# Refining a minibinder against a bacterial acyl-CoA thioesterase

Target, a bacterial acyl-CoA thioesterase: MKYYSRHCVKPGDLNPAQRLFGGQLLAWIDEEAAIFAGCQMGTPMLVTKLMSEIDFISPACCGDVVEFGFEVVGIGQSSLTVHCEVRNKQTQQLIVQVEQIVFVALDANGKPTPHTKAGMSLEQARRATKRNREVRERRLAG

Starting minibinder: GPKELVLSLEGLDDDGRPVTIRREFPDFDAVVRAMRRFESLFDRDAPKRASIEQRGDSPPAFPESREAVERAFS

A model of the two together, with the target as the first chain:
């Protein structure tokens, strides 16, 4: 599991009990997960089909920095399934876990279309992602 | 108009009694707004479980514009 993004909890993000609103957290998860899934599928043309099961485990409070971790757990012809974990950056405490978020890649007509990882095993897809990151990092360092 | 997403939400209230909500919404923004209203029904410190799913053969109802995703690809 790698953590790709972070949000600071601000006063405007709080419910009356001084906790991060669950709805705000879901909005951040959908956006950040869509960025991750789009990069994995090689297209910004995608939609979310499902978030389940979403477990709200512990609260976040004003001034907390929450970080969003993602991992590919399923690959279909036009779909990608992502597992999400959100934790407090300072304490490492788990805030929310989303077992599965399902995305579908779309063509210009809004119809499901095969994506760049279609037909790969999870191991193949994870290996390809790691290799591409390492190549890019070496080029930037050089 | 049509209700494209189903929110299921369950947990405990302040008395430790189970609360279960299953409601349909036209889009994800409506789900997010409803979550703000529903949170007061639950014990703030108790765990909650939710799911959000696209109904059957309906058009996608999560955010159609992925401007942030497109920007990340730029």
């Amino acid at each position: 599991m790698k953590y790709y993004s972070r949000h600071c909890v601000k006063p405007g993000d709080l419910n009356p009990a001084q906790r991060l609103f669950g709805g705000q957290l879901l909005a951040w998860i959908d956006e950040e997960a869509a960025i991750f899934a789009g990069c994995q599928m090689g297209t910004p043309m995608l939609v979310t089909k499902l978030m389940s099961e979403i477990d709200f485990i512990s609260p976040a409070c004003c001034g907390d920095v929450v970080e969003f971790g993602f991992e590919v757990v399923g690959i279909g012809q036009s779909s990608l399934t992502v597992h999400c974990e959100v934790r407090n950056k300072q304490t490492q405490q788990l805030i929310v876990q989303v077992e599965q978020i399902v995305f579908v890649a779309l063509d210009a007509n809004g119809k499901p279309t095969p994506h760049t990882k279609a037909g790969m095993s999870l191991e193949q897809a994870r290996r390809a992602t790691k290799r591409n990151r390492e190549v890019r990092e070496r080029r930037l360092a050089g | 108009g049509p209700k494209e997403l189903v929110l299921s939400l369950e947990g405990l209230d302040d008395d430790g009694r189970p609360v279960t909500i299953r409601r349909e919404f036209p889009d994800f923004d409506a789900v997010v707004r409803a979550m703000r209203r529903f949170e007061s029904l639950f014990d703030r410190d108790a765990p909650k479980r939710a799911s959000i799913e696209q109904r059957g053969d309906s058009p996608p109802a999560f955010p159609e514009s992925r401007e942030a995703v497109e920007r990340a690809f730029s």

All structures and binding outcomes here are computer predictions, not laboratory measurements.

## Round 1: Ser51Leu + Phe73Gln

Binder Ser51, in the third strand, touches target Ser52, while binder Phe73, in the second helix, covers target Gly38, Cys39, Gly42, Thr43 and Pro44. Changing both lowers predicted affinity, so the starting design remains the current lead. Leucine keeps the serine's contact, but glutamine finds no stable partner and the binder shifts. Losing the aromatic cover is a plausible cause, though the two changes cannot be separated.

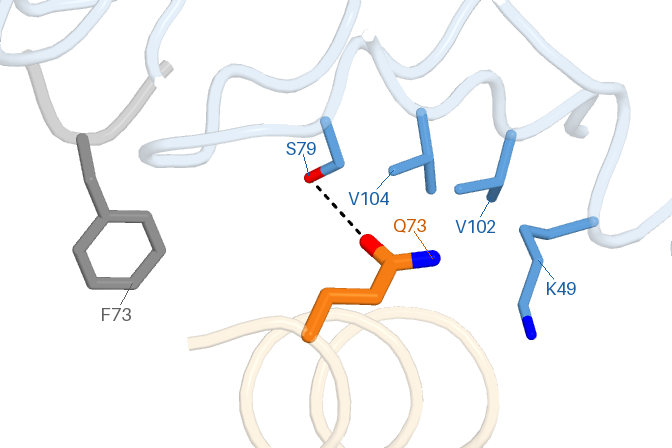
Phe73Gln with the old binder overlaid on the new pose, showing the old side chain in gray, the new in orange, and target Lys49, Ser79, Val102 and Val104 in blue. Throughout, dashed lines are the polar contacts of just the one model drawn; the text goes by what most predictions agree on, which may be fewer bonds.

## Round 2: Arg49Phe

Arg49, in the binder's third strand, forms salt bridges with target Glu53 and Asp55. Phenylalanine is predicted to be tolerated, but with no gain it is not kept. The ring rests against target Asp55, and binder Pro47 and Ala50 pick up contacts with target Phe56. The salt bridges may contribute little, or the new packing may offset their loss.

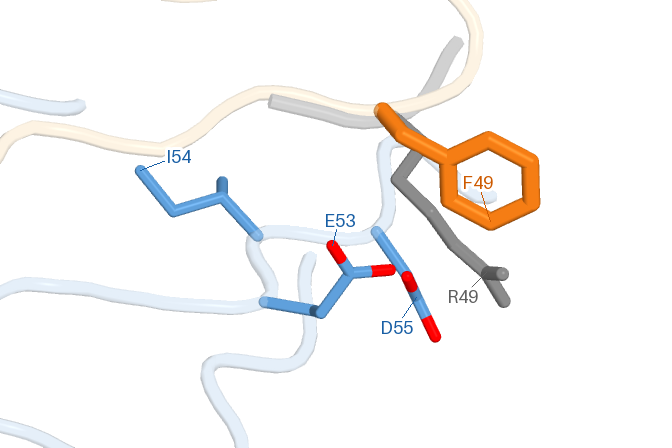
Arg49Phe beside target Glu53, Ile54 and Asp55.

## Round 3: Glu39Asp + Phe73Met

Glu39, in the binder's first helix, hydrogen bonds to target Asn15 and the backbone of Gly22, and touches Phe21. Binder Phe73 covers the target patch from Gly38 to Pro44. Predicted affinity holds steady with both replaced, and the current lead stands. Aspartate retains the bond to target Asn15, and methionine still reaches target Gly42, Thr43 and Pro44. Each preserves its predecessor's acidic or hydrophobic character, which may be enough.

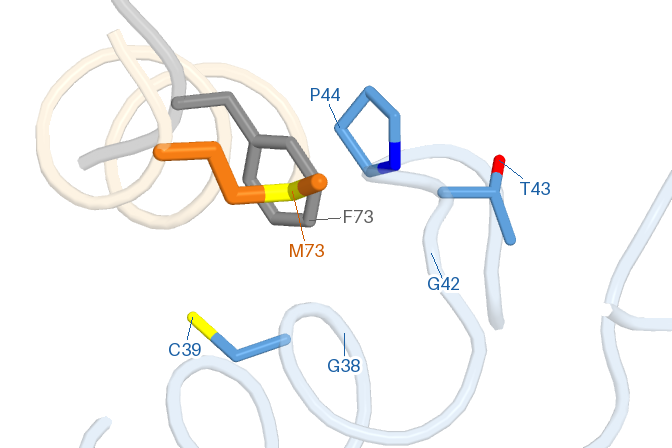
Phe73Met with target Gly38, Cys39, Gly42, Thr43 and Pro44.

## Round 4: Gln54Asn

Binder Gln54 lies against target Lys49, and their backbones are hydrogen bonded. Shortening it to asparagine increases predicted affinity, and this design becomes the current lead. The strand pairing persists, and the residue's backbone gains another hydrogen bond to target Lys49. Farther away, binder Arg44 engages target Arg19. The shorter amide probably lets the paired strands settle together more favorably.

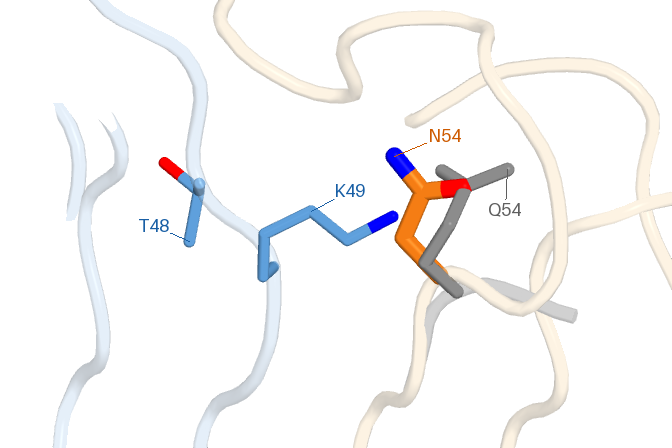
Gln54Asn next to target Thr48 and Lys49.

## Round 5: Ala50Arg

Binder Ala50 pairs its backbone with target Ile54 and sets its methyl group against that residue. Arginine is predicted to be severely damaging and is discarded. The backbone bond survives, but the packing goes, and binder Glu39 loses target Asn15 and Phe21. A long, charged side chain seems to fit poorly beside this hydrophobic residue, disturbing the neighboring helix as well.

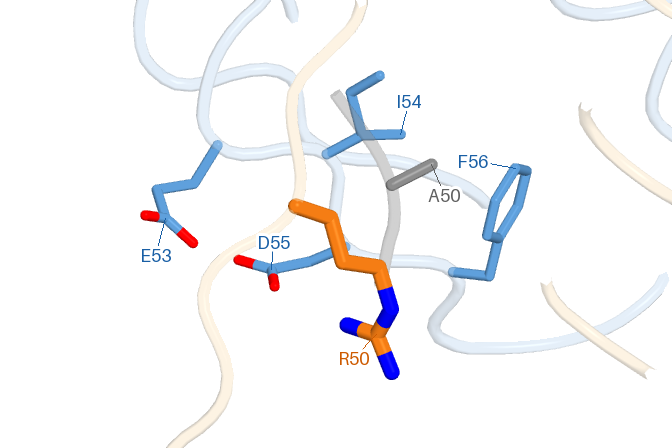
Ala50Arg along target Glu53, Ile54, Asp55 and Phe56.

## Round 6: Lys48Val + Pro60Ala

Binder Lys48 pairs with the backbone of target Phe56 and leans on that residue, while Pro60, in a binder loop, touches target Val47. Together the changes are predicted to be advantageous, and both enter the current lead. Valine keeps the lysine's contacts, alanine makes no lasting ones, and binder Val32 and Met35 now reach target Phe21. Valine favors strands and suits an aromatic neighbor, but either change could be responsible.

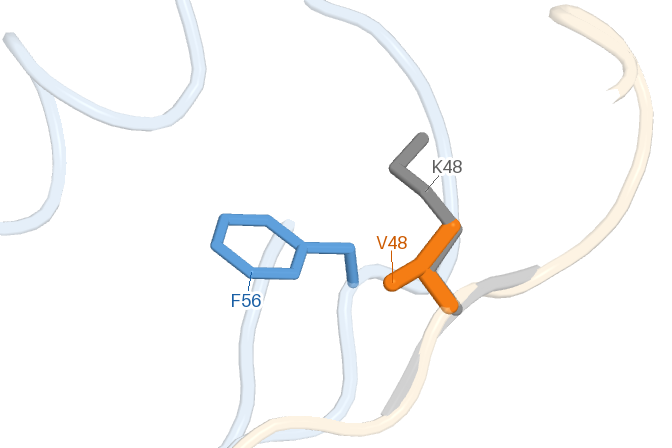
Lys48Val against target Phe56.

## Round 7: Ser51Arg

Binder Ser51 has a single partner, target Ser52. With arginine in its place, predicted affinity is essentially unchanged, so serine stays. Arginine adds a hydrogen bond to target Ser52 and a contact with Leu50. Because strand side chains alternate in direction, this one probably points away from the crowded face occupied by binder Ala50, leaving room for extra bulk.

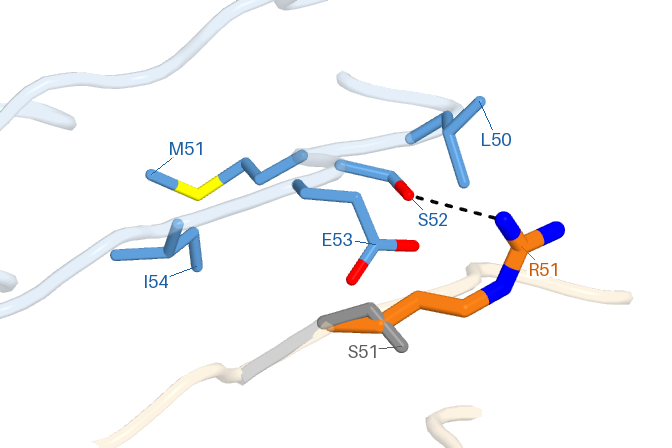
Ser51Arg across from target Leu50, Met51, Ser52, Glu53 and Ile54.

## Round 8: Glu39Arg

In the current lead, binder Glu39 hydrogen bonds to target Asn15 and lies against Phe21. Reversing its charge with arginine sharply decreases predicted affinity, and the change is rejected. Arginine holds no persistent target contact, and the backbone bond from binder Arg44 to target Arg19 disappears. The site appears to need a hydrogen bond acceptor, which glutamate and aspartate supply and arginine does not.

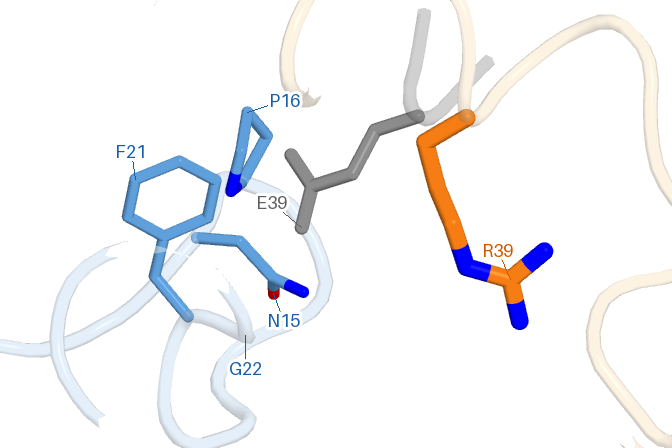
Glu39Arg near target Asn15, Pro16, Phe21 and Gly22.

## Round 9: Glu39Ile

The same binder glutamate, bonded to target Asn15 beside Phe21, now becomes hydrophobic isoleucine. The change is predicted to be highly damaging, and glutamate is retained. Isoleucine engages neither target residue, despite the aromatic ring nearby. Since an uncharged replacement also fares badly, the missing polar interaction is a likelier explanation than positive charge alone.

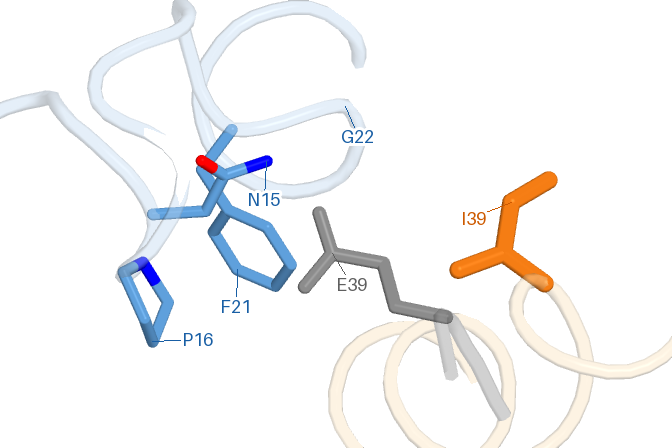
Glu39Ile with target Asn15, Pro16, Phe21 and Gly22.

## Round 10: Val32Asn + Ser58Glu

Val32, in the binder's first helix, sits against target Phe21 and Gly23, whereas binder loop residue Ser58 only grazes target Val47. Predicted affinity falls steeply for the pair, and neither change is kept. Asparagine retains only target Gly23, glutamate has no regular partner, and the salt bridge between binder Asp57 and target Lys49 breaks. A polar group in a hydrophobic contact could explain the result, as could a disturbed loop.

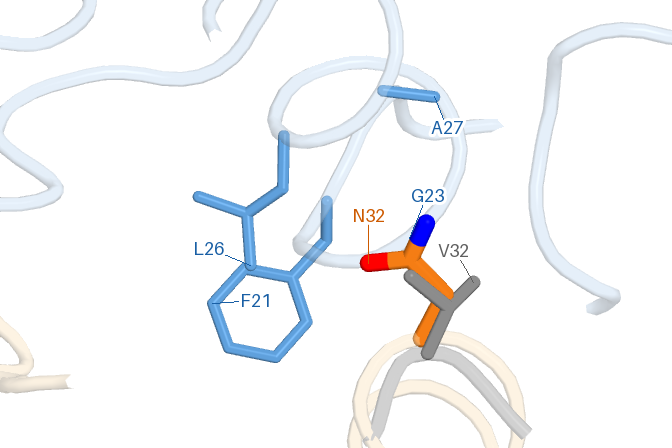
Val32Asn facing target Phe21, Gly23, Leu26 and Ala27.

## Round 11: Val69Phe

Val69, in the binder's second helix, nestles among target Ala34, Ile35 and Pro44. Enlarging it to phenylalanine decreases predicted affinity, leaving the current lead in place. The ring abandons target Ala34 and Ile35 for Gly38 and Thr43. It still touches target Pro44, but binder Phe73 no longer does. It is apparently too large for the valine's niche and intrudes on its neighbor's.

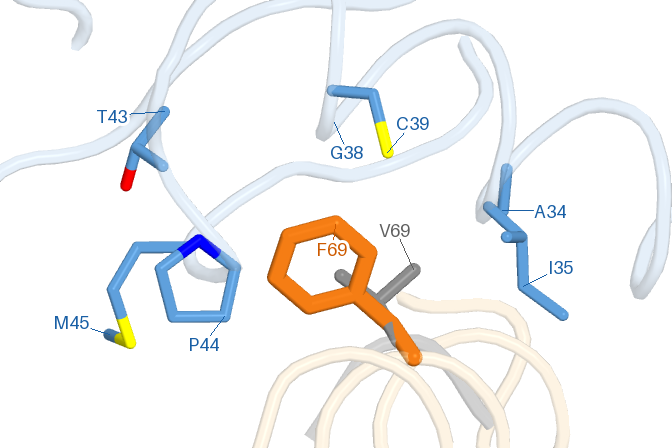
Val69Phe among target Ala34, Ile35, Gly38, Cys39, Thr43, Pro44 and Met45.

## Round 12: Ala50Gly

Glycine removes the methyl group that binder Ala50 rests on target Ile54. This is predicted to be tolerated, without a benefit that would justify keeping it. The side-chain contact is lost, while the backbone hydrogen bond remains. Taken with the arginine result, this suggests that staying small matters more here than the methyl contact does.

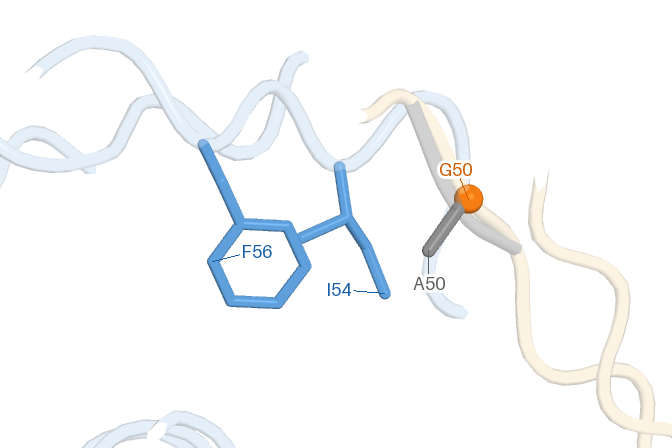
Ala50Gly opposite target Ile54 and Phe56.

## Round 13: Leu7Phe

Leu7, in the binder's first strand, has no consistent contact with the target. Predicted affinity increases when it becomes phenylalanine, giving a new current lead. The ring reaches target Leu26, which binder Met35 now releases, and binder Glu39 regains its bond to the backbone of target Gly22. The larger side chain likely fills a hydrophobic gap that leucine could not span.

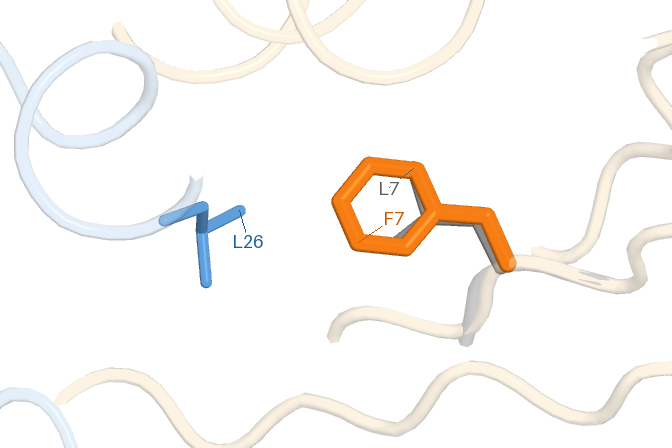
Leu7Phe and target Leu26.

## Round 14: Asn54Asp

In the current lead, binder Asn54 bonds to target Lys49 through its backbone and to the backbone of target Thr48 through its side chain. Aspartate is predicted to be damaging and is not adopted. It forms a salt bridge with target Lys49, but binder Asp57 loses its own bridge to that lysine, and the bond to target Thr48 vanishes. The salt bridge thus seems merely relocated, at the cost of an amide able to donate a hydrogen bond.

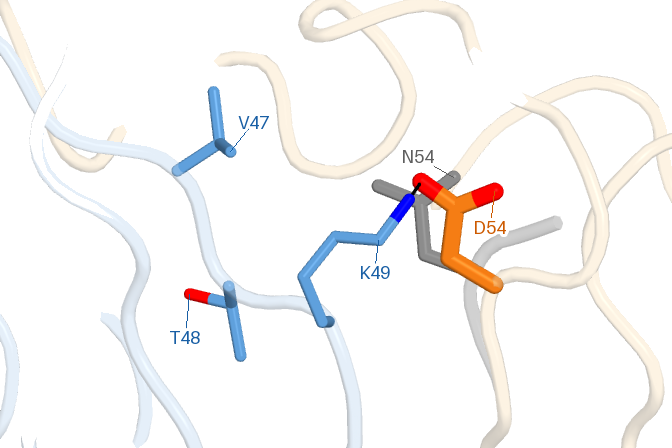
Asn54Asp beside target Val47, Thr48 and Lys49.

## Round 15: Val69Ile

Isoleucine adds one carbon to binder Val69, which contacts target Ala34, Ile35 and Pro44. Predicted affinity decreases, so valine stays. Isoleucine keeps all three partners and adds target Leu46, yet binder Ser65 loses contact with target Asp30, and binder Asp57 loses its bridge to target Lys49. As with phenylalanine, added bulk may unsettle the surrounding fit.

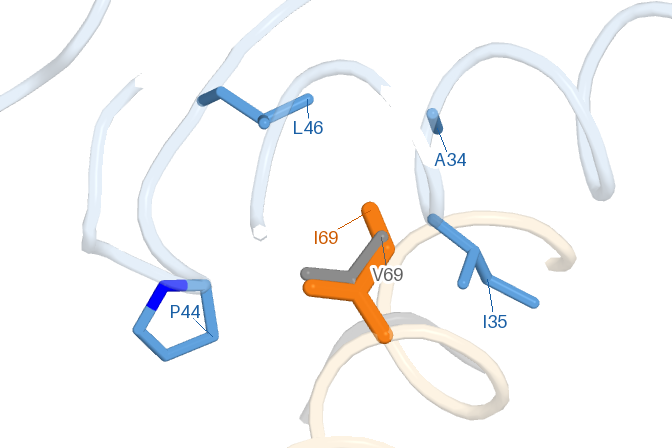
Val69Ile among target Ala34, Ile35, Pro44 and Leu46.

## Round 16: Phe62Pro

Phe62, in the loop before the binder's second helix, rests on target Thr48. Substituting proline is predicted to be damaging, and the current lead is unchanged. Proline has no lasting target contact, and binder Met35 and Glu39 lose some packing with target Phe21 and Asn15, respectively. Both the missing ring and proline's constrained backbone could contribute.

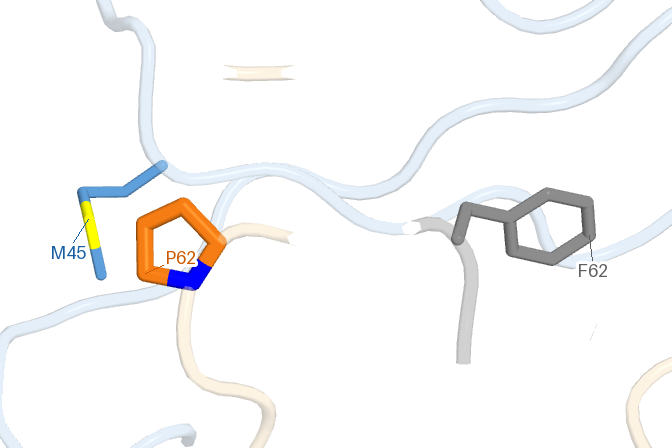
Phe62Pro with target Met45, the old binder overlaid on the new pose.

## Round 17: Glu39Lys

Binder Glu39 hydrogen bonds to target Asn15 and the Gly22 backbone while touching Phe21. Lysine brings a large decrease in predicted affinity and is rejected. It only brushes target Asn15 and makes neither hydrogen bond. Like arginine and isoleucine, it cannot accept hydrogen bonds through its side chain, which probably explains why only aspartate has been an acceptable substitute.

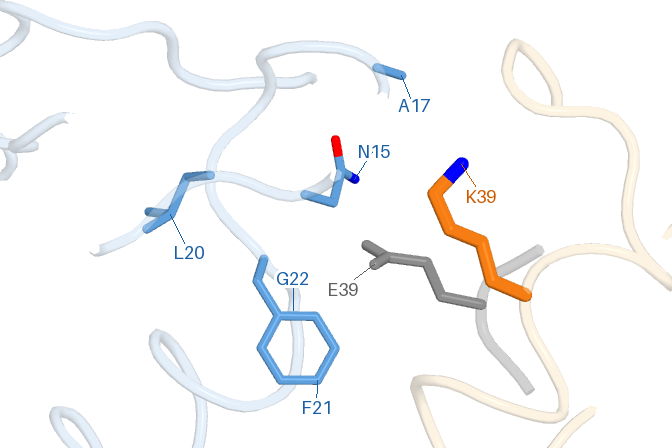
Glu39Lys near target Asn15, Ala17, Leu20, Phe21 and Gly22.

## The final design

The best design is the lead from round 13, carrying Leu7Phe + Lys48Val + Gln54Asn + Pro60Ala. Its predicted affinity is far above that of the starting design, and its interface is modelled with confidence.

Final sequence: GPKELVFSLEGLDDDGRPVTIRREFPDFDAVVRAMRRFESLFDRDAPVRASIENRGDSPAAFPESREAVERAFS

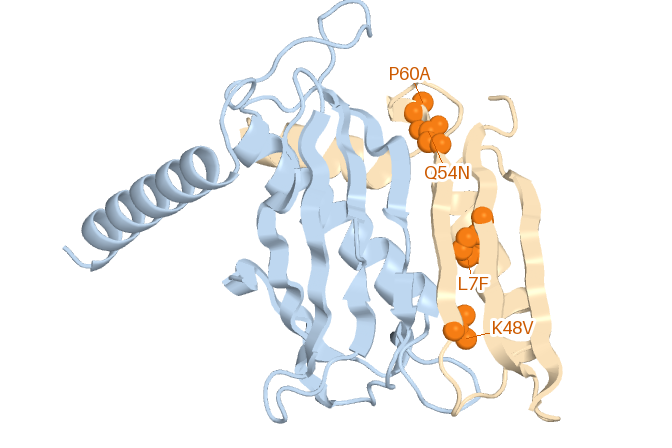
The final complex, with the target pale blue, the binder pale orange and the changed side chains as orange spheres.

## What this target wants

The predictions favor a binder strand, residues 48 to 54, paired with the target strand from Lys49 to Phe56. Along it, they favor a small residue at binder position 50 and asparagine at 54, with valine at 48 supported only in combination with Ala60. Binder positions 49 and 51 are more permissive, and extra polar contacts at 51 bring no predicted gain.

Around this strand, the predictions favor an acidic hydrogen bond acceptor at binder position 39, facing target Asn15, and phenylalanine at 7, reaching target Leu26. Valine suits binder position 69, against target Ala34, Ile35 and Pro44, and phenylalanine suits 62, against target Thr48. Paired changes suggest, less firmly, keeping binder positions 32 and 73 hydrophobic.

The changes most clearly disfavored in the binder are basic or hydrophobic residues at 39 and arginine at 50. Extra bulk at 69, aspartate at 54 and proline at 62 also lower predicted affinity. A new contact appears worthwhile only when the surrounding fit can accommodate it.